The target was a PRD domain-containing protein from Olsenella sp. HMSC062G07, or possibly one domain of it. Its binding site was a largely helical surface on which small and hydrophobic side chains lay among histidines, arginines and acidic residues.

Target sequence: MLMQPAGRQRAGCERGEMDSLDARLDALQRAGFFDAAGRSGLEAAMLVITEECGISRDDARVASLATHLAAALKRIAGGERVAPLDPSILADVLASPVSADAALIAERVLSAVKMKLPDTEMDYVLVHVSALLIALRADGEKGEQEEGAYCADMAAGLCRAPGALRK

Starting design, an 80-residue minibinder: SLEEKLKEMEEVIKELKDWIDKGGPNEFASFFLDIIKFHLNVLSDIIDDDDDDDDDDDDTLARIAIAIFRIYVADFLSIL

Computed backbone of the complex, before any changes:
Amino acid sequence: MLMQPAGRQRAGCERGEMDSLDARLDALQRAGFFDAAGRSGLEAAMLVITEECGISRDDARVASLATHLAAALKRIAGGERVAPLDPSILADVLASPVSADAALIAERVLSAVKMKLPDTEMDYVLVHVSALLIALRADGEKGEQEEGAYCADMAAGLCRAPGALRK
Amino acid sequence: SLEEKLKEMEEVIKELKDWIDKGGPNEFASFFLDIIKFHLNVLSDIIDDDDDDDDDDDDTLARIAIAIFRIYVADFLSIL
Repeated sequence: MLMQPAGRQRAGCERGEMDSLDARLDALQRAGFFDAAGRSGLEAAMLVITEECGISRDDARVASLATHLAAALKRIAGGERVAPLDPSILADVLASPVSADAALIAERVLSAVKMKLPDTEMDYVLVHVSALLIALRADGEKGEQEEGAYCADMAAGLCRAPGALRK
Repeated sequence: SLEEKLKEMEEVIKELKDWIDKGGPNEFASFFLDIIKFHLNVLSDIIDDDDDDDDDDDDTLARIAIAIFRIYVADFLSIL
């Protein structure tokens, strides 16, 4: 009853699909990137991302941030520090129109991890969230032309509550 | 140019894949590689979406995409 080996499916990953978040976290945990408490924090952090941004748990951008956070947890546990983010990149991110919303989401992500990250690590999380919000705003602006929506103006006010940082 | 940066990123991916192949596969290395490839594709999409009247905005998005790519390369190398 065993399914085909994962090696045969590597070509599928090049078609833009990723392993499930659960499979990725299982493998990273087995490799010692984090313990059960760390995994619980990562899962809570990824829930912040999926709920705030309205994207699938298996979205490549969720996998991206989760994998980076796993590396950060491993660095911190090993007493290692990441190099500071390039100041010019940080400046671009802070000047972005999403920066206020990205900072709020990044703080919630970091709080969910339940581990004190050095400031150098916190900036990398902000870059990830900012990139995600910029991409989502571009998609939302192109796909929001709904004719019937003009009679449902309550959606304009109510739709901000659950996905306020999307638009 | 952004196309030269994309070519450099493709060479980095080739070197990382060769490194993984020589050391034998382990389950976490492929996860970092597929994220690195994802961010290469982000830059490639920016380049393909380039239209001549938006150069400054495309440069900013491309700089961020390149930075994120480099972040993941650094993550991978720091764990080896």

Every structure described here was predicted, and every judgment of binding was inferred from those structures rather than measured.

The starting binder met the target with its second and third helices. Helix 2 laid F28, F31, F32, I35 and F38 across target residues drawn from M18 to F33 and from A60 to A71. Helix 3 reached from target I134 past V127 and H68 to K74. Binder E27, R63 and D75 formed salt bridges with target R30, D92 and R75, respectively.

With the binder mutation I68F, predicted affinity for the target rose. In helix 3, the isoleucine had touched only target V127, whereas the phenylalanine also reached H128. Binder D57, L61 and I64 gained contacts with target I134, A131 and V127, respectively, although binder A67 and Y72 lost some packing. The larger side chain may have seated the helix better, and this candidate became the current lead.

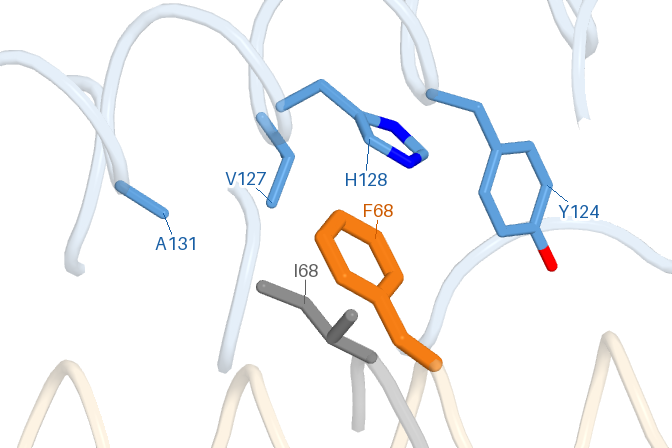
Binder mutation I68F, with the old side chain in gray, the new one in orange, and target Y124, V127, H128 and A131 in blue. Throughout, dashed lines are the polar contacts of just the one model drawn; the discussion ignores those that don't recur across predictions.

Against the target, the D52E candidate was predicted to perform on par with the current lead. Neither acidic side chain made lasting contact with the target from this loop position, and the mutation was not kept.

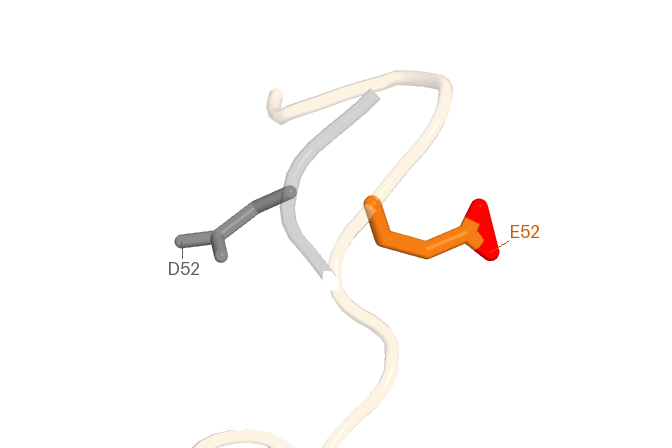
D52E, with the old binder laid onto the new pose and no target residue near enough to draw.

E27V was evaluated next, and the computed call was strongly unfavorable. The glutamate in helix 2 had rested against target A27 and paired with R30. Valine only grazed A27, could form no salt bridge, and came with a shift in the binder's pose. The charge pair probably helped to position the helix, and E27 was retained.

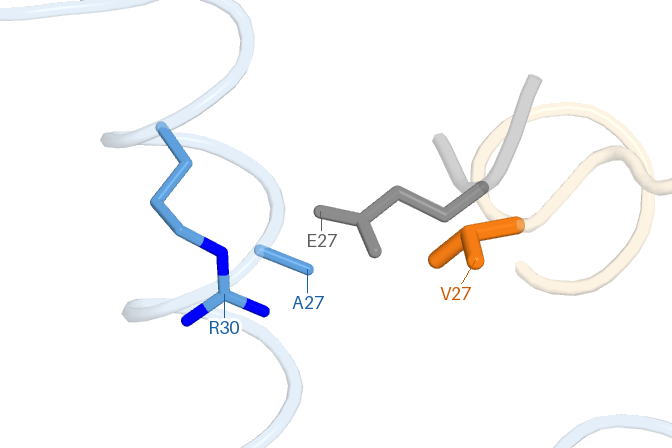
E27V beside target A27 and R30.

With E27N and L61G, the binder ranked far below the current lead in predicted binding. No reliable placement on the target emerged, so the new contacts were unknown. Asparagine lacked the charge that had paired with target R30, while glycine removed the side chain that had covered target A131 and I134 and may have loosened helix 3. Either could have contributed, and both were dropped.

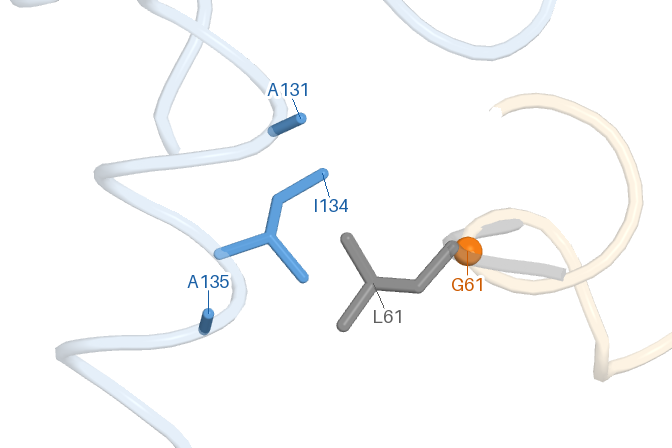
L61G, with the candidate laid onto the earlier pose near target A131, I134 and A135.

Were the binder to take on E27F, D49W and I71K, the expected result would be a large loss of binding. Again the pose was uncertain. The candidate gave up the partner for target R30 and put a charge where binder I71 had lain against target V82 and Y124. Binder D49, in a loop, had made no regular contact, so the other two mutations seemed likelier causes. None was kept.

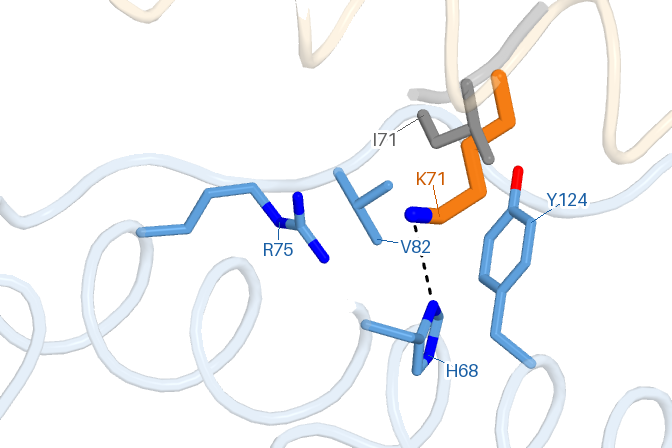
I71K among target H68, R75, V82 and Y124.

With F38L, H39F and F68I, modelled affinity fell sharply. Binder F38 had lain against target M18, A60 and R61, and binder H39 had hydrogen-bonded to target S64, but neither replacement held a contact. The restored isoleucine reached target V127 without H128. The pose also moved, and binder F31 lost its backbone hydrogen bond to target R24. The three effects could not be separated, and the current lead stood.

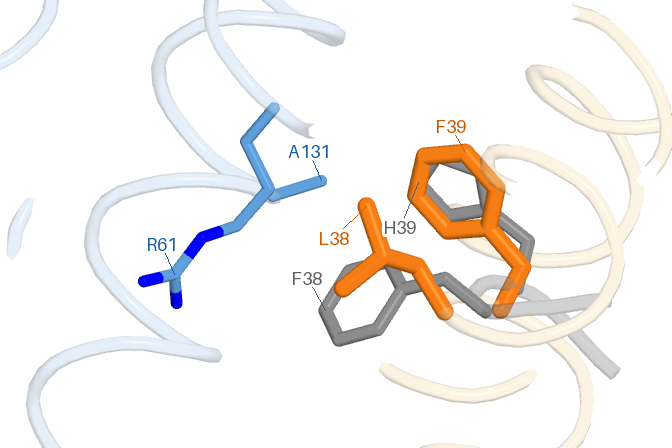
F38L and H39F near target R61 and A131, with the old binder laid onto the new pose.

The candidate carrying F28E and H39W performed better than the current lead in the predictions. Tryptophan kept the hydrogen bond to target S64 and added packing against it, while binder Y72 regained contact with target H128. Glutamate at position 28 touched target A31 and F33, as phenylalanine had. Unlike the phenylalanine tried at position 39, tryptophan offered a ring with a hydrogen-bond donor, a plausible though unisolated source of the gain. Both mutations were carried forward.

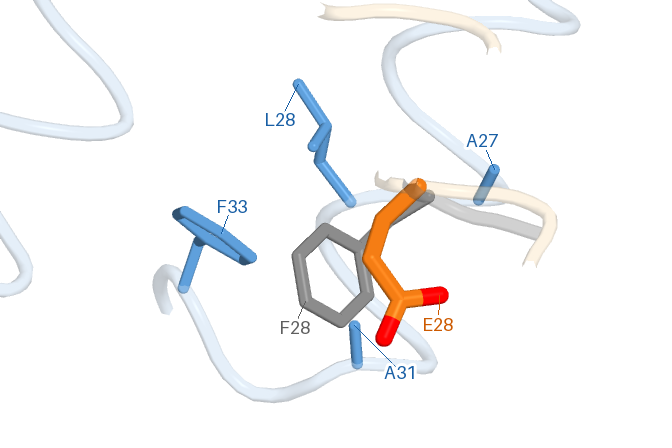
F28E beside target A27, L28, A31 and F33.

D57S, T60L and F68L were assessed together, and the predicted effect on binding was favorable. Threonine at position 60 had met only target D92, but leucine also reached V93 and I134, suggesting better coverage of that hydrophobic patch. Serine largely gave up the aspartate's contact with target I134. Leucine at position 68 kept the phenylalanine's contacts, by then target Y124, V127 and H128, so a ring seemed unnecessary there. Binder W39 also reached target A131. All three mutations entered the current lead.

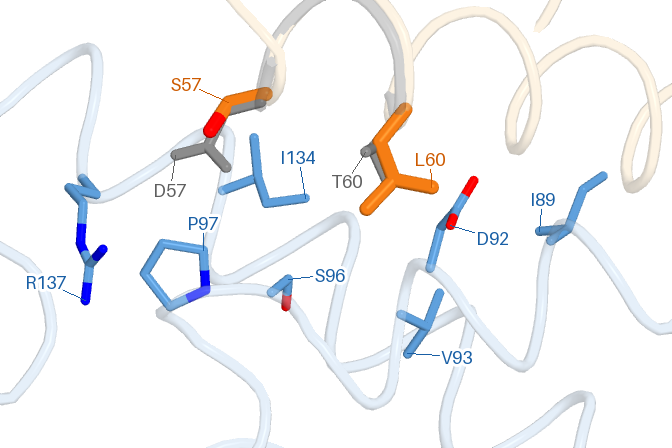
T60L and D57S with target residues including D92, V93, I134 and R137.

With F32D and F38V, the candidate was predicted to rank far below the current lead as a binder. F32 had nestled among target F33, T67 and A71, and aspartate exchanged those contacts for a salt bridge with target R24. The bridge from binder E27 to target R30 also disappeared. Since valine at position 38 still touched target A60 and R61, emptying the largely nonpolar hollow around position 32 was the likelier cause. The candidate was discarded.

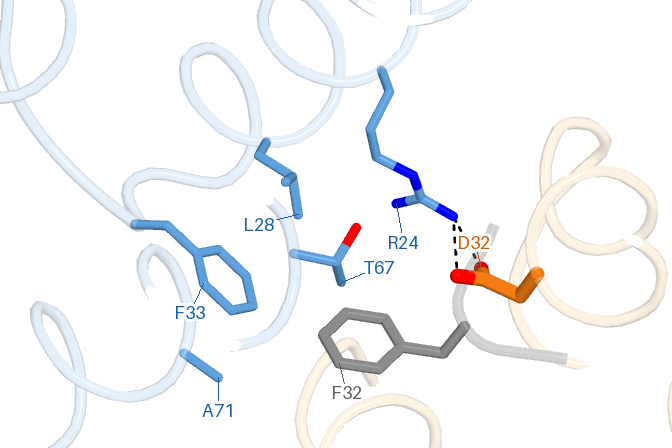
F32D among target R24, L28, F33, T67 and A71.

Were the binder to adopt F31V, F38N and I71L, essentially no change in binding would be expected. Position 31 traded target D19, R24 and A27, along with the backbone hydrogen bond, for M18 and L28. Asparagine at position 38 lost target R61 and only brushed A60, and leucine at position 71 kept target Y124 but lost V82. A new salt bridge from binder D34 to target R24 may have offset these losses. The current lead was unchanged.

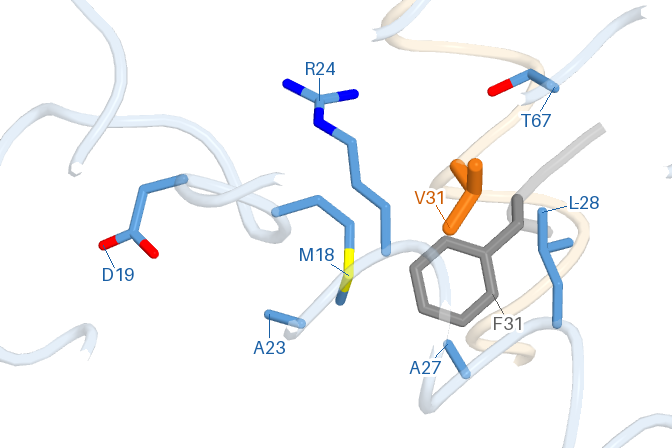
F31V with target residues including M18, D19, R24, A27 and L28.

With F31M and N41L, predicted affinity stayed about where it was. Methionine preserved the backbone hydrogen bond to target R24 and the packing against R24 and A27, though not D19, so a flexible hydrophobic chain appeared able to replace the ring. Binder position 41 engaged the target in neither form. The mutations were not retained.

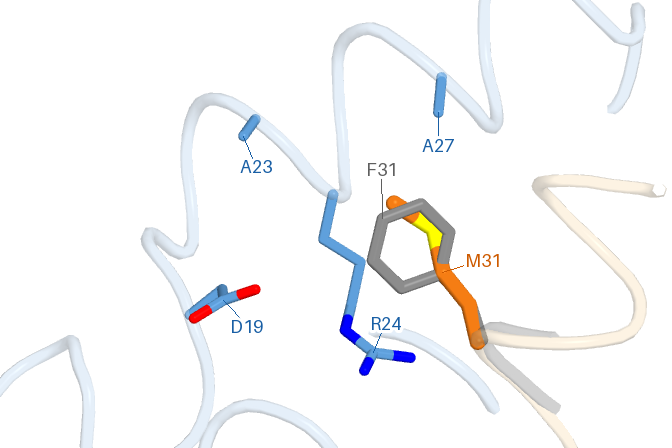
F31M beside target D19, A23, R24 and A27.

Against the target, the candidate with F31N, L61I and I64F was computed to perform worse than the current lead. Asparagine kept its hold on target R24 but lost D19 and A27. Position 61 kept target I134 and exchanged A131 for A135. Phenylalanine at position 64 spread beyond target V127 and A131 to I89, D92, V93 and S130, while binder L60 lost target V93 and binder L68 lost target Y124. The ring may have crowded its neighbors, or position 31 may have missed a hydrophobic side chain. The candidate was set aside.

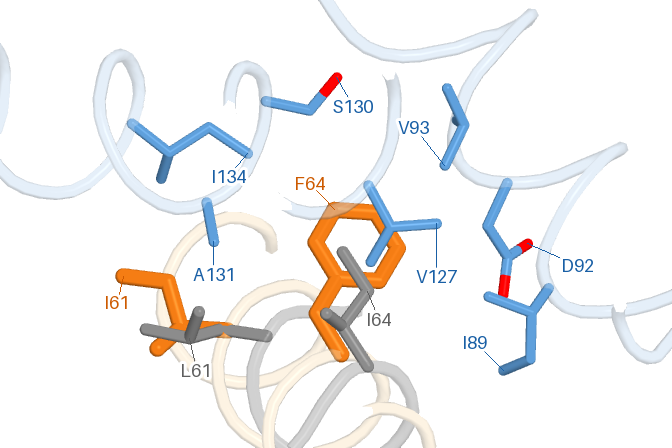
I64F and L61I with target residues including I89, V93, V127, A131 and I134.

For S30Q, D58M and Y72F, the computed call on binding was favorable. Tyrosine had hydrogen-bonded to target S64 and H128. Phenylalanine gave up those bonds, yet its ring stayed against target T67, H68 and H128 and also met S64. Methionine at position 58 lightly touched target I134 and A138, where aspartate had made no lasting contact, and position 30 stayed out of the interface. Binder D49 gained a salt bridge with target K142. The hydroxyl's bonds may not have repaid the cost of shedding water, but no single mutation could be credited. This candidate became the current lead.

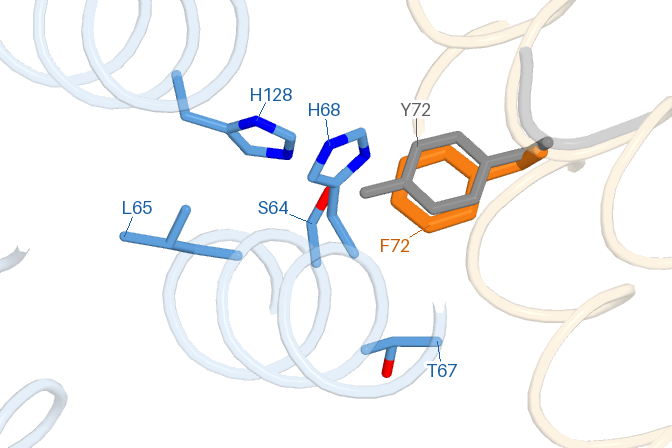
Y72F among target S64, L65, T67, H68 and H128.

With I35M, the binder was predicted to rank alongside the current lead. Methionine kept target M18, A63 and S64 and exchanged R24 for T67, while binder F72 lost target H128 and binder E28 picked up target F33. The trade appeared even, and isoleucine stayed.

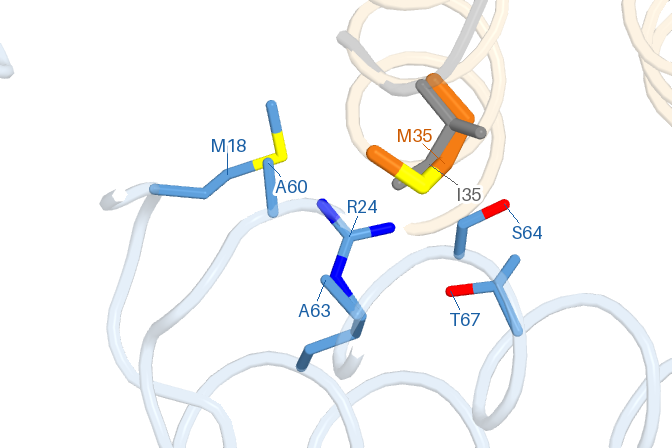
I35M with target residues including M18, R24, A63, S64 and T67.

Were the binder to take on L6E, I35V and F38L, modelled binding would be about the same. Position 6, in helix 1, had no regular contact with the target before or after. Valine kept target M18 and S64 but lost R24 and A63, and leucine matched the phenylalanine's contacts with target A60 and R61. This hinted that F38L alone had not caused the earlier sharp fall, although the surrounding sequence had since changed. None of the three was adopted.

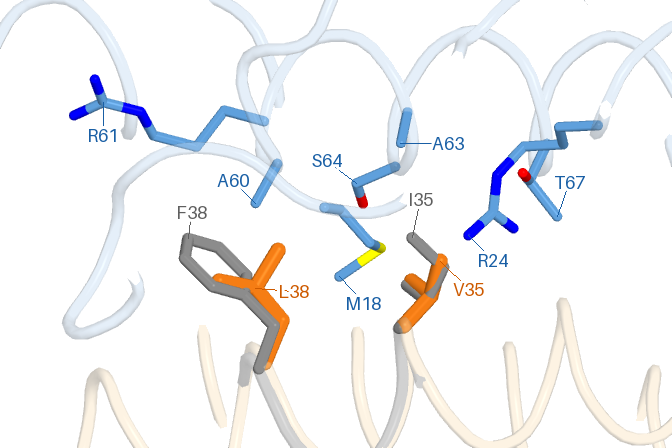
I35V and F38L with target residues including M18, A60, R61 and S64.

The best design overall was therefore the candidate that introduced S30Q, D58M and Y72F. Relative to the start it also carried F28E, H39W, D57S, T60L and I68L. It ranked far above the starting design in predicted binding, and its interface was modelled with confidence.

Final design: SLEEKLKEMEEVIKELKDWIDKGGPNEEAQFFLDIIKFWLNVLSDIIDDDDDDDDDSMDLLARIAIALFRIFVADFLSIL

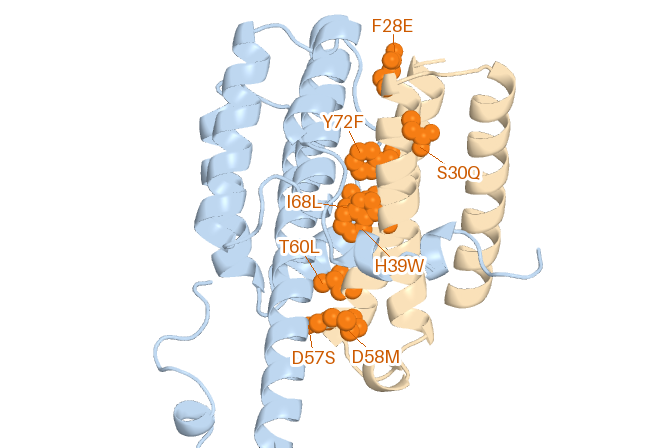
The final complex, with the target in pale blue, the binder in pale orange, and side chains that differ from the start as orange spheres.

For this target, the predictions favored two largely hydrophobic helical faces supported by salt bridges. On binder helix 2, they favored E27 opposite target R30, F32 among target L28, F33, T67 and A71, and a hydrogen-bonding ring such as W39 at target S64. Binder positions 31 and 35 tolerated other hydrophobic side chains, and position 38 could accept smaller ones. On helix 3, the favored design placed aliphatic L60, L61, I64, L68 and I71 along target V82, V93 and the stretch from Y124 to I134, with F72 against target H68 and H128. Binder D49, R63 and D75 paired with target K142, D92 and R75, though none of those pairs was tested alone.

The clearest thing to avoid was removing the charge at binder position 27. Less certainly, because they came with other mutations, the predictions disfavored a charge at 32 or 71, glycine at 61, phenylalanine at 39 or 64, and asparagine at 31.